The binder covered a largely nonpolar, helical surface of ribosomal RNA small subunit methyltransferase B from Pseudomonadota, with basic side chains along its rim. All structures and outcomes described here came from computational prediction, and none was measured in an experiment.

Target sequence: MKKQRNLRSMAAQAVEQVVEQGQSLSNILPPLQQKVSDKDKALLQELCFGVLRTLSQLDWLINKLMARPMTGKQRTVHYLIMVGLYQLLYTRIPPHAALAENG

Starting sequence of the 82-residue minibinder: SEFIEKLKKEEEELREKIRKVLEKLEEAPEEDARRLIRRVERLILKLILIVVIIAIIEEDDDDEEEEEEFYKVAQQVLSNDQ

Predicted starting complex, target first:
Amino acid sequence: MKKQRNLRSMAAQAVEQVVEQGQSLSNILPPLQQKVSDKDKALLQELCFGVLRTLSQLDWLINKLMARPMTGKQRTVHYLIMVGLYQLLYTRIPPHAALAENG
Amino acid sequence: SEFIEKLKKEEEELREKIRKVLEKLEEAPEEDARRLIRRVERLILKLILIVVIIAIIEEDDDDEEEEEEFYKVAQQVLSNDQ
């Protein structure tokens, strides 16, 4: 039976600690990478650095669509959505995604 | 879960709205085209967010409280007409 850790959730928690609590990613990421397989360590790192590198764009997009800010227990949702958006938008979305709306 | 099914129905509704606005855009005078383009852009962004939320919930379907929180966020997005 699998005991796969949810990489999105791990990345979201790490990014949240960096952004909300001022933690250093260089201190947070290695312990998290020990909890995943060797093949997933690079993906976890890409998600964390990728979201942080594009944080303002992702934050702007979410806030453009939300009627009010996510607060309280919804803050974790906010960061999970950031990771998901990063994967969808920056993991090579074919130009055809916009054109599929014409089919 | 019931949240996933509701979100998939909302995704389908967004896709249909986008199709309808694109149909109007094909026939629109230039004065209306700019407004319709902005509407399509906003609808596409909403669709992207809903698709992301569904993907997150489907990956980890064991936490109904978390799914409900994602559903509430989706509802705020869908009800925001700005």

The binder's second helix laid Leu45, Ile48, Leu49, Val52, Ile53 and Ile56 across a target patch that included Leu61, Leu65, Leu80, Ile81, Leu85 and Leu88. Its third helix added Phe70, Val73 and Val77. At the rim, binder Glu59 and Glu65 formed salt bridges with target Arg8 and Lys73, respectively. Each step was made on the working design, the best sequence up to that point, and replacements were carried forward only when they improved the prediction.

Step 1 combined p.Phe70Leu and p.Asn80Leu. Binder Phe70 had rested against target Val77, Leu80 and Ile81, while binder Asn80, in a loop, had touched target Ala67 and hydrogen-bonded to the backbone of Leu65. The variant was predicted to associate less readily than the working design. It could not be placed reliably on the target. Losing either the aromatic ring or the hydrogen-bonding amide could have been responsible.

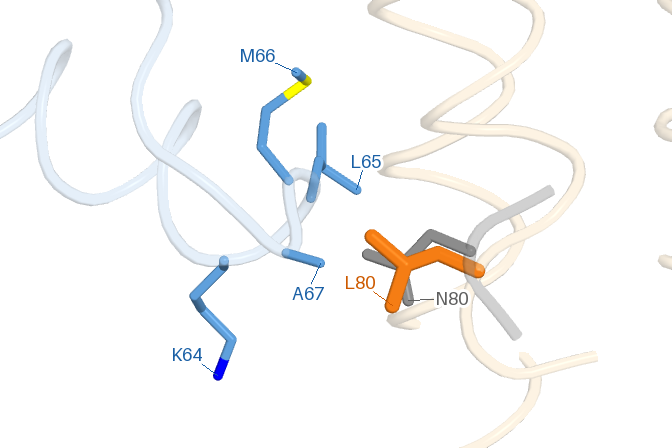
The p.Asn80Leu site, with the old side chain in gray, the new one in orange and target Lys64, Leu65, Met66 and Ala67 in blue. These views use one predicted model apiece and draw its polar contacts as dashes; some don't hold up in repeat predictions, and the text doesn't count them.

Step 2 introduced p.Leu22Arg in the first helix, where the leucine had made no lasting contact with the target. The variant showed better predicted binding and became the working design. The arginine made no lasting contact either, so the interface did not explain the gain.

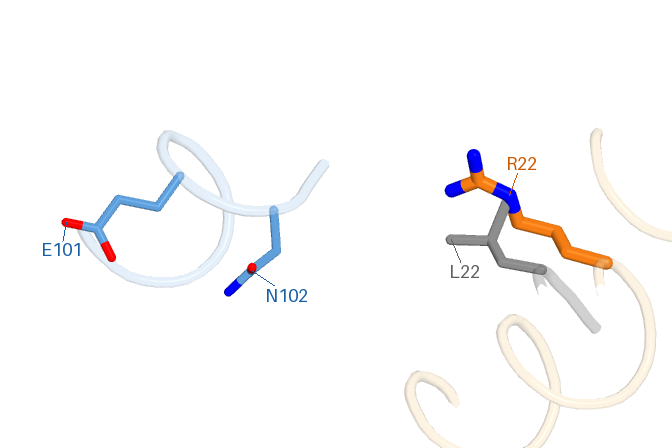
The p.Leu22Arg site with target Glu101 and Asn102.

Step 3 made p.Val51Ile in the second helix, where the valine had touched target Leu99. The replacement was roughly neutral for modelled binding and was not kept. The isoleucine met target His96 instead, suggesting that the extra carbon exchanged one contact for another of similar value.

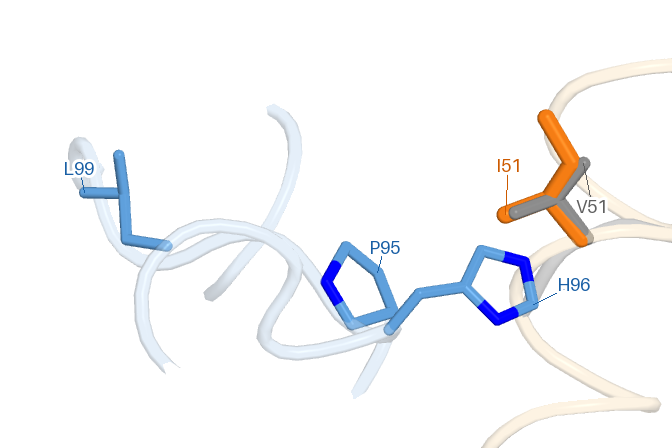
The p.Val51Ile site with target Pro95, His96 and Leu99.

Step 4 tested p.Leu45Met at a second-helix leucine that lay against target Leu61, Lys64 and Leu65. Compared with the working design, predicted binding was about equivalent, and leucine stayed. Methionine retained both target leucines but not Lys64, and apparently served as a similar nonpolar filler.

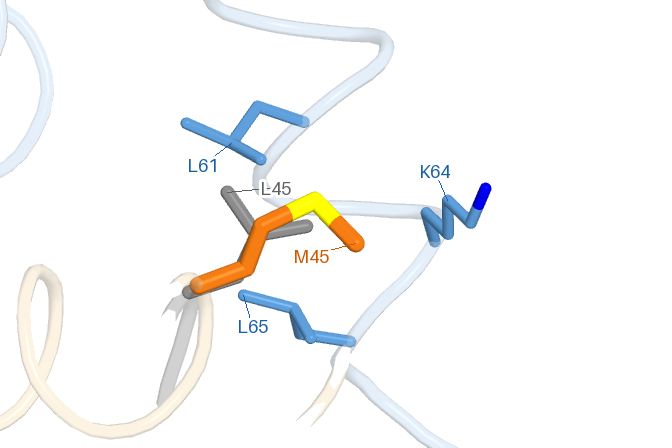
The p.Leu45Met site with target Leu61, Lys64 and Leu65.

Step 5 paired p.Leu47Phe with p.Asp60Tyr. Binder Leu47, in the second helix, had no regular target partner, and Asp60, in the following loop, only grazed target Asn6. Predicted affinity went down, and both were discarded. Phe47 remained out of contact, while Tyr60 leaned on target Arg5 and hydrogen-bonded to Ser9. These added contacts did not account for the decline, which could have come from either replacement.

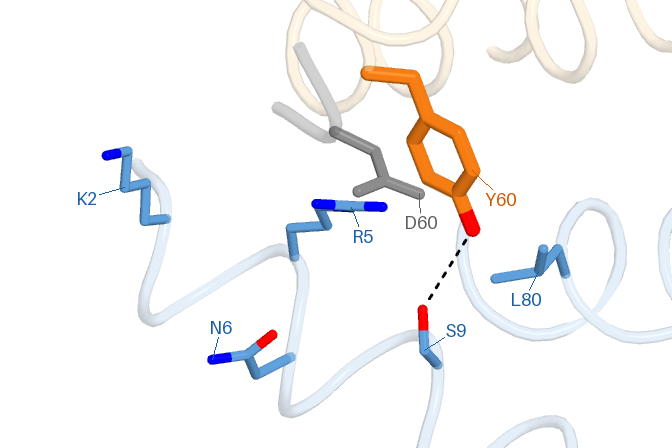
The p.Asp60Tyr site with target Lys2, Arg5, Asn6, Ser9 and Leu80.

Step 6 combined p.Asp60Glu and p.Gln76Glu. Binder Asp60 had grazed target Asn6, and Gln76, in the third helix, had touched target Met66 and hydrogen-bonded to the backbone of Arg68. In short, the prediction was little change in binding, and neither was kept. Glu60 brushed target Asn6 and Ser9, while Glu76 retained target Met66 and formed a salt bridge with Arg68. Trading a hydrogen bond for a charge pair may have brought little net benefit.

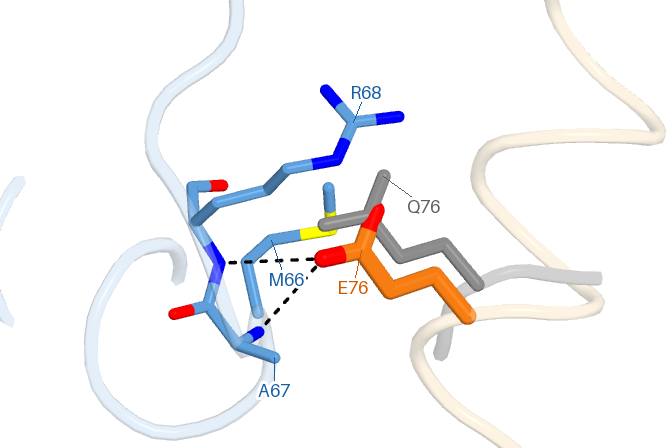
The p.Gln76Glu site with target Met66, Ala67 and Arg68.

Step 7 joined p.Arg42Met to p.Asp60Glu. Binder Arg42, in the second helix, had only skimmed target Lys64 and Leu65, as Asp60 had target Asn6. This variant was predicted to associate more readily than the working design, and both replacements were carried forward. Met42 settled against target Lys64, and Glu60 against target Arg5. Removing a positive charge beside a lysine while offering nonpolar surface to its carbon chain plausibly helped, although neither replacement was tested alone.

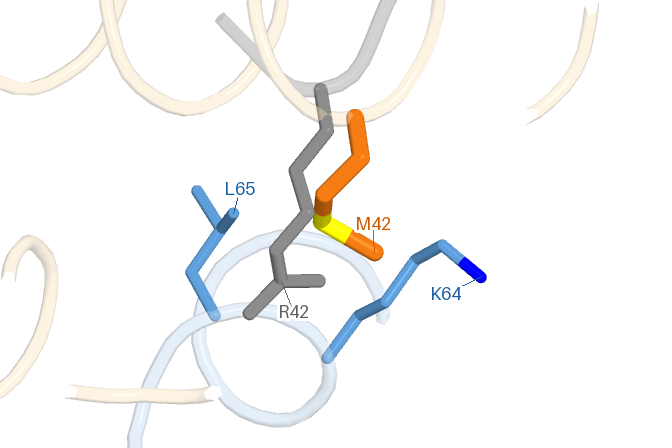
The p.Arg42Met site with target Lys64 and Leu65.

Step 8 made p.Ala55Tyr and p.Val77Ser. Binder Ala55, in the second helix, had contacted target Pro95, and binder Val77, in the third, target Leu65. The variant showed far poorer predicted binding and was dropped. No dependable arrangement of the complex emerged. The bulky tyrosine may have crowded the interface, or the serine hydroxyl may have been ill suited to a nonpolar neighbour, but the effects could not be separated.

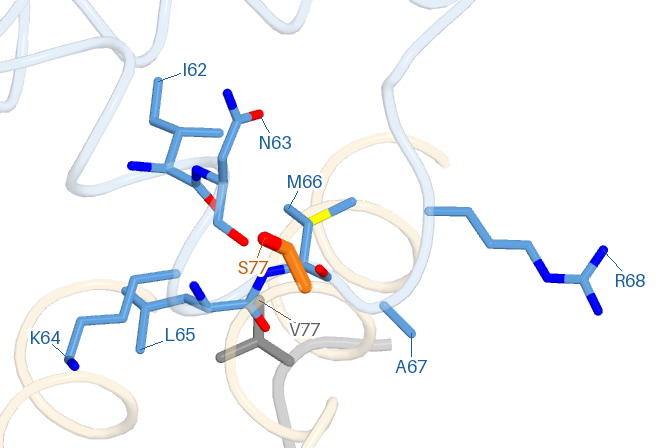
The p.Val77Ser site, with the variant laid onto the earlier design's pose, beside target residues Ile62 to Arg68.

Step 9 introduced p.Glu59Trp at the end of the second helix. The glutamate had formed a salt bridge with target Arg8 and had both touched and hydrogen-bonded to target Arg5. The replacement amounted to a downgrade in modelled binding and was rejected. Tryptophan lay against Arg8 without the charge pairing or the Arg5 contacts. Elsewhere, binder Asn80 gained a hydrogen bond to the backbone of target Lys64, but binder Glu69 lost its salt bridge with target Lys73. This basic edge appeared to prefer an acid to an aromatic ring.

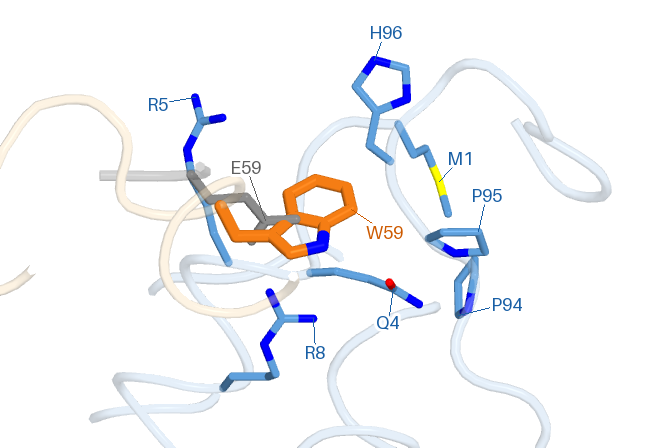
The p.Glu59Trp site with target residues including Arg5, Arg8, Pro95 and His96.

Step 10 tested p.Val77Ala, where the binder's valine had rested on target Leu65. Against the working design, predicted binding was stronger, and alanine was adopted. It still touched Leu65, which binder Met42 now reached as well. Binder Leu49 gained target Ile81 and lost Leu85, and the salt bridge from binder Glu69 to target Lys73 disappeared. A smaller nonpolar residue with a strong helical preference may have let the helices seat more comfortably.

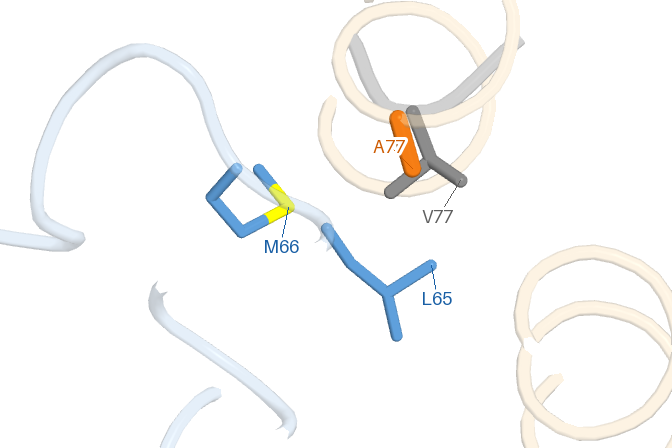
The p.Val77Ala site with target Leu65 and Met66.

Step 11 made p.Ala77Pro at the same third-helix position, where alanine contacted target Leu65. Predicted affinity fell sharply, and alanine remained. The variant had no trustworthy placement from which to read contacts. Proline lacks the backbone amide hydrogen that a helix needs, so it probably distorted this part of the binder.

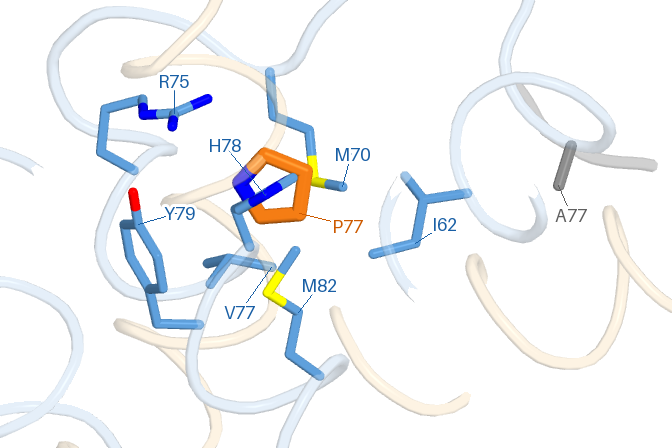
The p.Ala77Pro site, with the variant laid onto the earlier design's pose, and target residues including Ile62, Met70, Val77 and Met82.

Step 12 introduced p.Glu67Gln at a third-helix glutamate with no persistent target contact. The prediction pointed to worse binding, and glutamate was retained. Glutamine also stayed out of contact, while binder Glu59 lost a hydrogen bond to target Asn6. Local contacts offered no explanation, though the negative charge might have supported the helix or attracted the basic target from a distance.

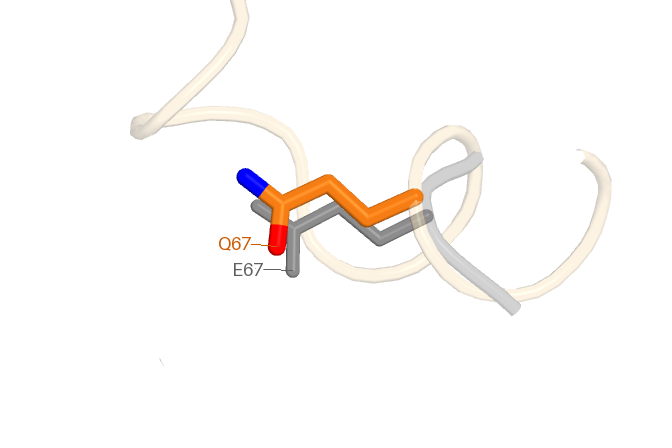
The p.Glu67Gln site, with no target residue near enough to be drawn.

Step 13 combined p.Ala55Thr and p.Asp62Leu. Binder Ala55 now lay against target His96, and Asp62, in the loop, had no consistent partner on the target. The variant was predicted to associate more readily than the working design and replaced it. Thr55 only brushed target Arg8, and Leu62 found no partner. Binder Glu60, however, gained close contact and a salt bridge with target Arg8, plus a hydrogen bond to the backbone of Ser9. Binder Ile48 lost target Leu88, and binder Glu59 lost target Asn6. One or both replacements may have repositioned the loop to Glu60's advantage.

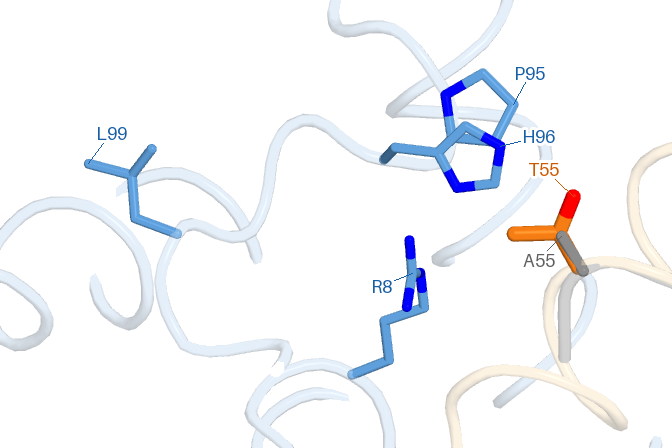
The p.Ala55Thr site with target Arg8, Pro95, His96 and Leu99.

Step 14 tested p.Leu45Ser, where the leucine was in contact with target Leu65. The variant showed poorer predicted binding and was set aside. Serine still touched Leu65, but binder Met42 shifted from that residue to target Lys64. Binder Glu59 and Glu60 gained backbone hydrogen bonds to target Arg5, and Glu60 lost its bond to the backbone of target Ser9. A small polar side chain probably covered the nonpolar patch less well.

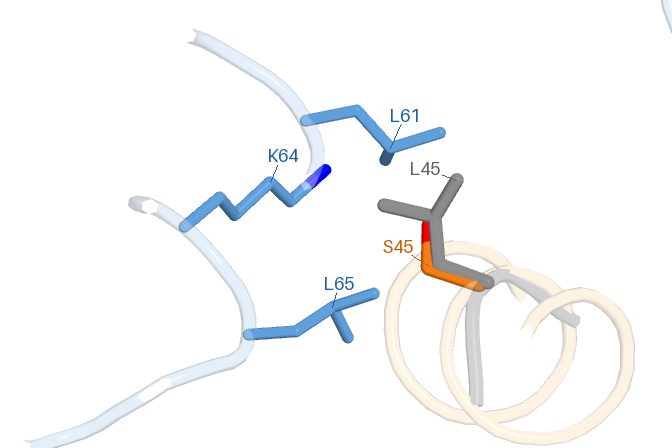
The p.Leu45Ser site, with the old binder laid onto the new pose, beside target Leu61, Lys64 and Leu65.

Step 15 made p.Ile48Ala in the second helix, where the isoleucine had rested on target Leu89. The replacement counted as about neutral for computed binding and was not kept. Alanine made only glancing contact with target Leu88 and Leu99, suggesting that bulk at this position contributed little.

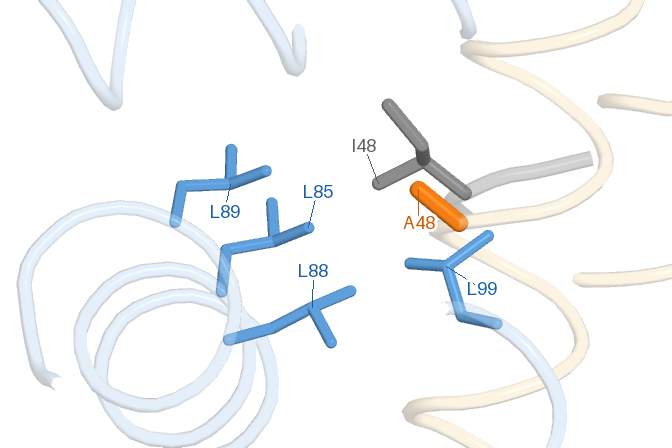
The p.Ile48Ala site with target Leu85, Leu88, Leu89 and Leu99.

Step 16 repeated p.Leu45Met in the updated working design, in which the leucine touched target Leu65. The two sequences were about equivalent in predicted binding, so leucine stayed. Methionine reached target Trp60, Leu61, Lys64 and Leu65, and binder Ile48 regained target Leu88, but binder Met42 lost Leu65. The longer side chain seemed to redistribute the packing without improving it.

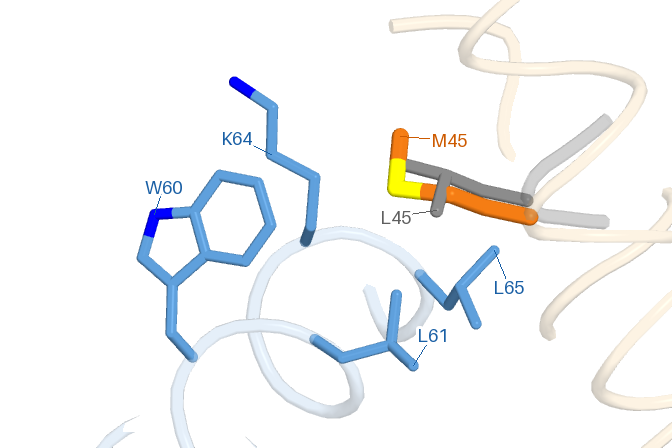
The p.Leu45Met site with target Trp60, Leu61, Lys64 and Leu65.

Step 17 paired p.Leu45Met with p.Glu67Gln. Binder Leu45 had touched target Leu65, whereas Glu67 had no stable contact. Predicted affinity went down, and neither was kept. Met45 met target Trp60, Leu61 and Leu65, binder Met42 again lost Leu65, and Gln67 stayed clear of the target. Since p.Leu45Met alone had been neutral and p.Glu67Gln alone unfavorable, the glutamine was the likelier cause.

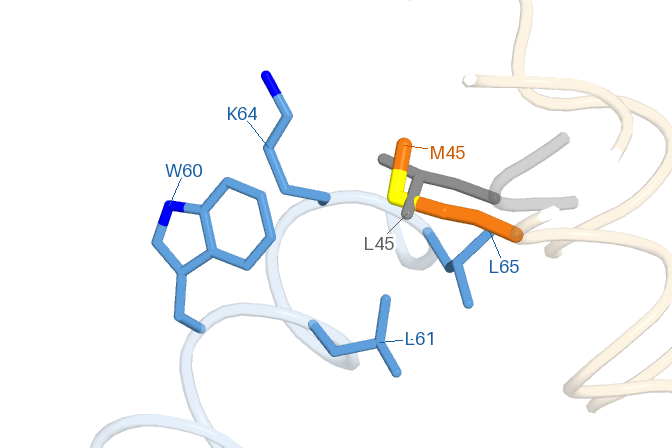
The p.Leu45Met site in the paired variant, with target Trp60, Leu61, Lys64 and Leu65.

The best design overall came from step 13 and carried p.Leu22Arg, p.Arg42Met, p.Ala55Thr, p.Asp60Glu, p.Asp62Leu and p.Val77Ala. Its predicted binding was far better than that of the starting design, and its interface was modelled with confidence.

Final sequence: SEFIEKLKKEEEELREKIRKVREKLEEAPEEDARRLIRRVEMLILKLILIVVIITIIEEEDLDEEEEEEFYKVAQQALSNDQ

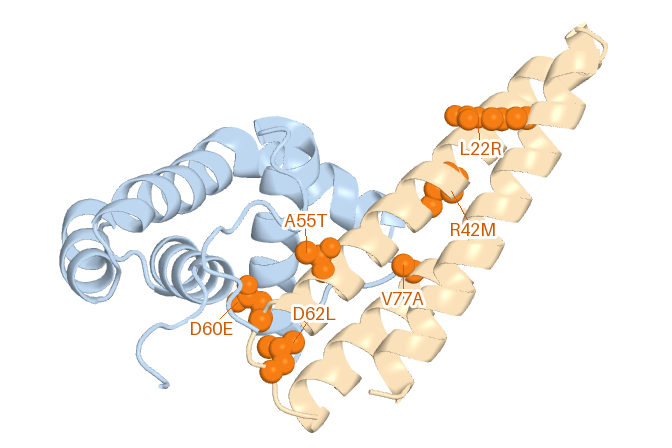
The whole final complex, with the target in pale blue, the binder in pale orange and side chains that differ from the start as orange spheres.

The predictions favored a nonpolar binding face with acidic edges. Binder Met42, Leu45, Leu49 and Ala77 gathered around target Leu65, while binder Val52, Ile53, Ile56, Phe70 and Val73 covered the target helix from Val77 to Leu88, although several of these positions were never varied. Position 45 suited leucine or methionine, position 77 did best with alanine, and positions 48 and 51 tolerated the nonpolar alternatives tried. At the edges, the favored design directed Glu59 and Glu60 toward target Arg8, Glu69 toward target Gln74, and Asn80 toward the backbone of target Lys64 and Leu65. Away from direct contact, the predictions preferred arginine at binder position 22 and glutamate at 67. They disfavored serine at 45, tryptophan at 59, glutamine at 67 and especially proline at 77. They also disfavored, though only as tested in pairs, leucines at 70 and 80, aromatic residues at 47 and 60 and, by a wide margin, tyrosine at 55 with serine at 77.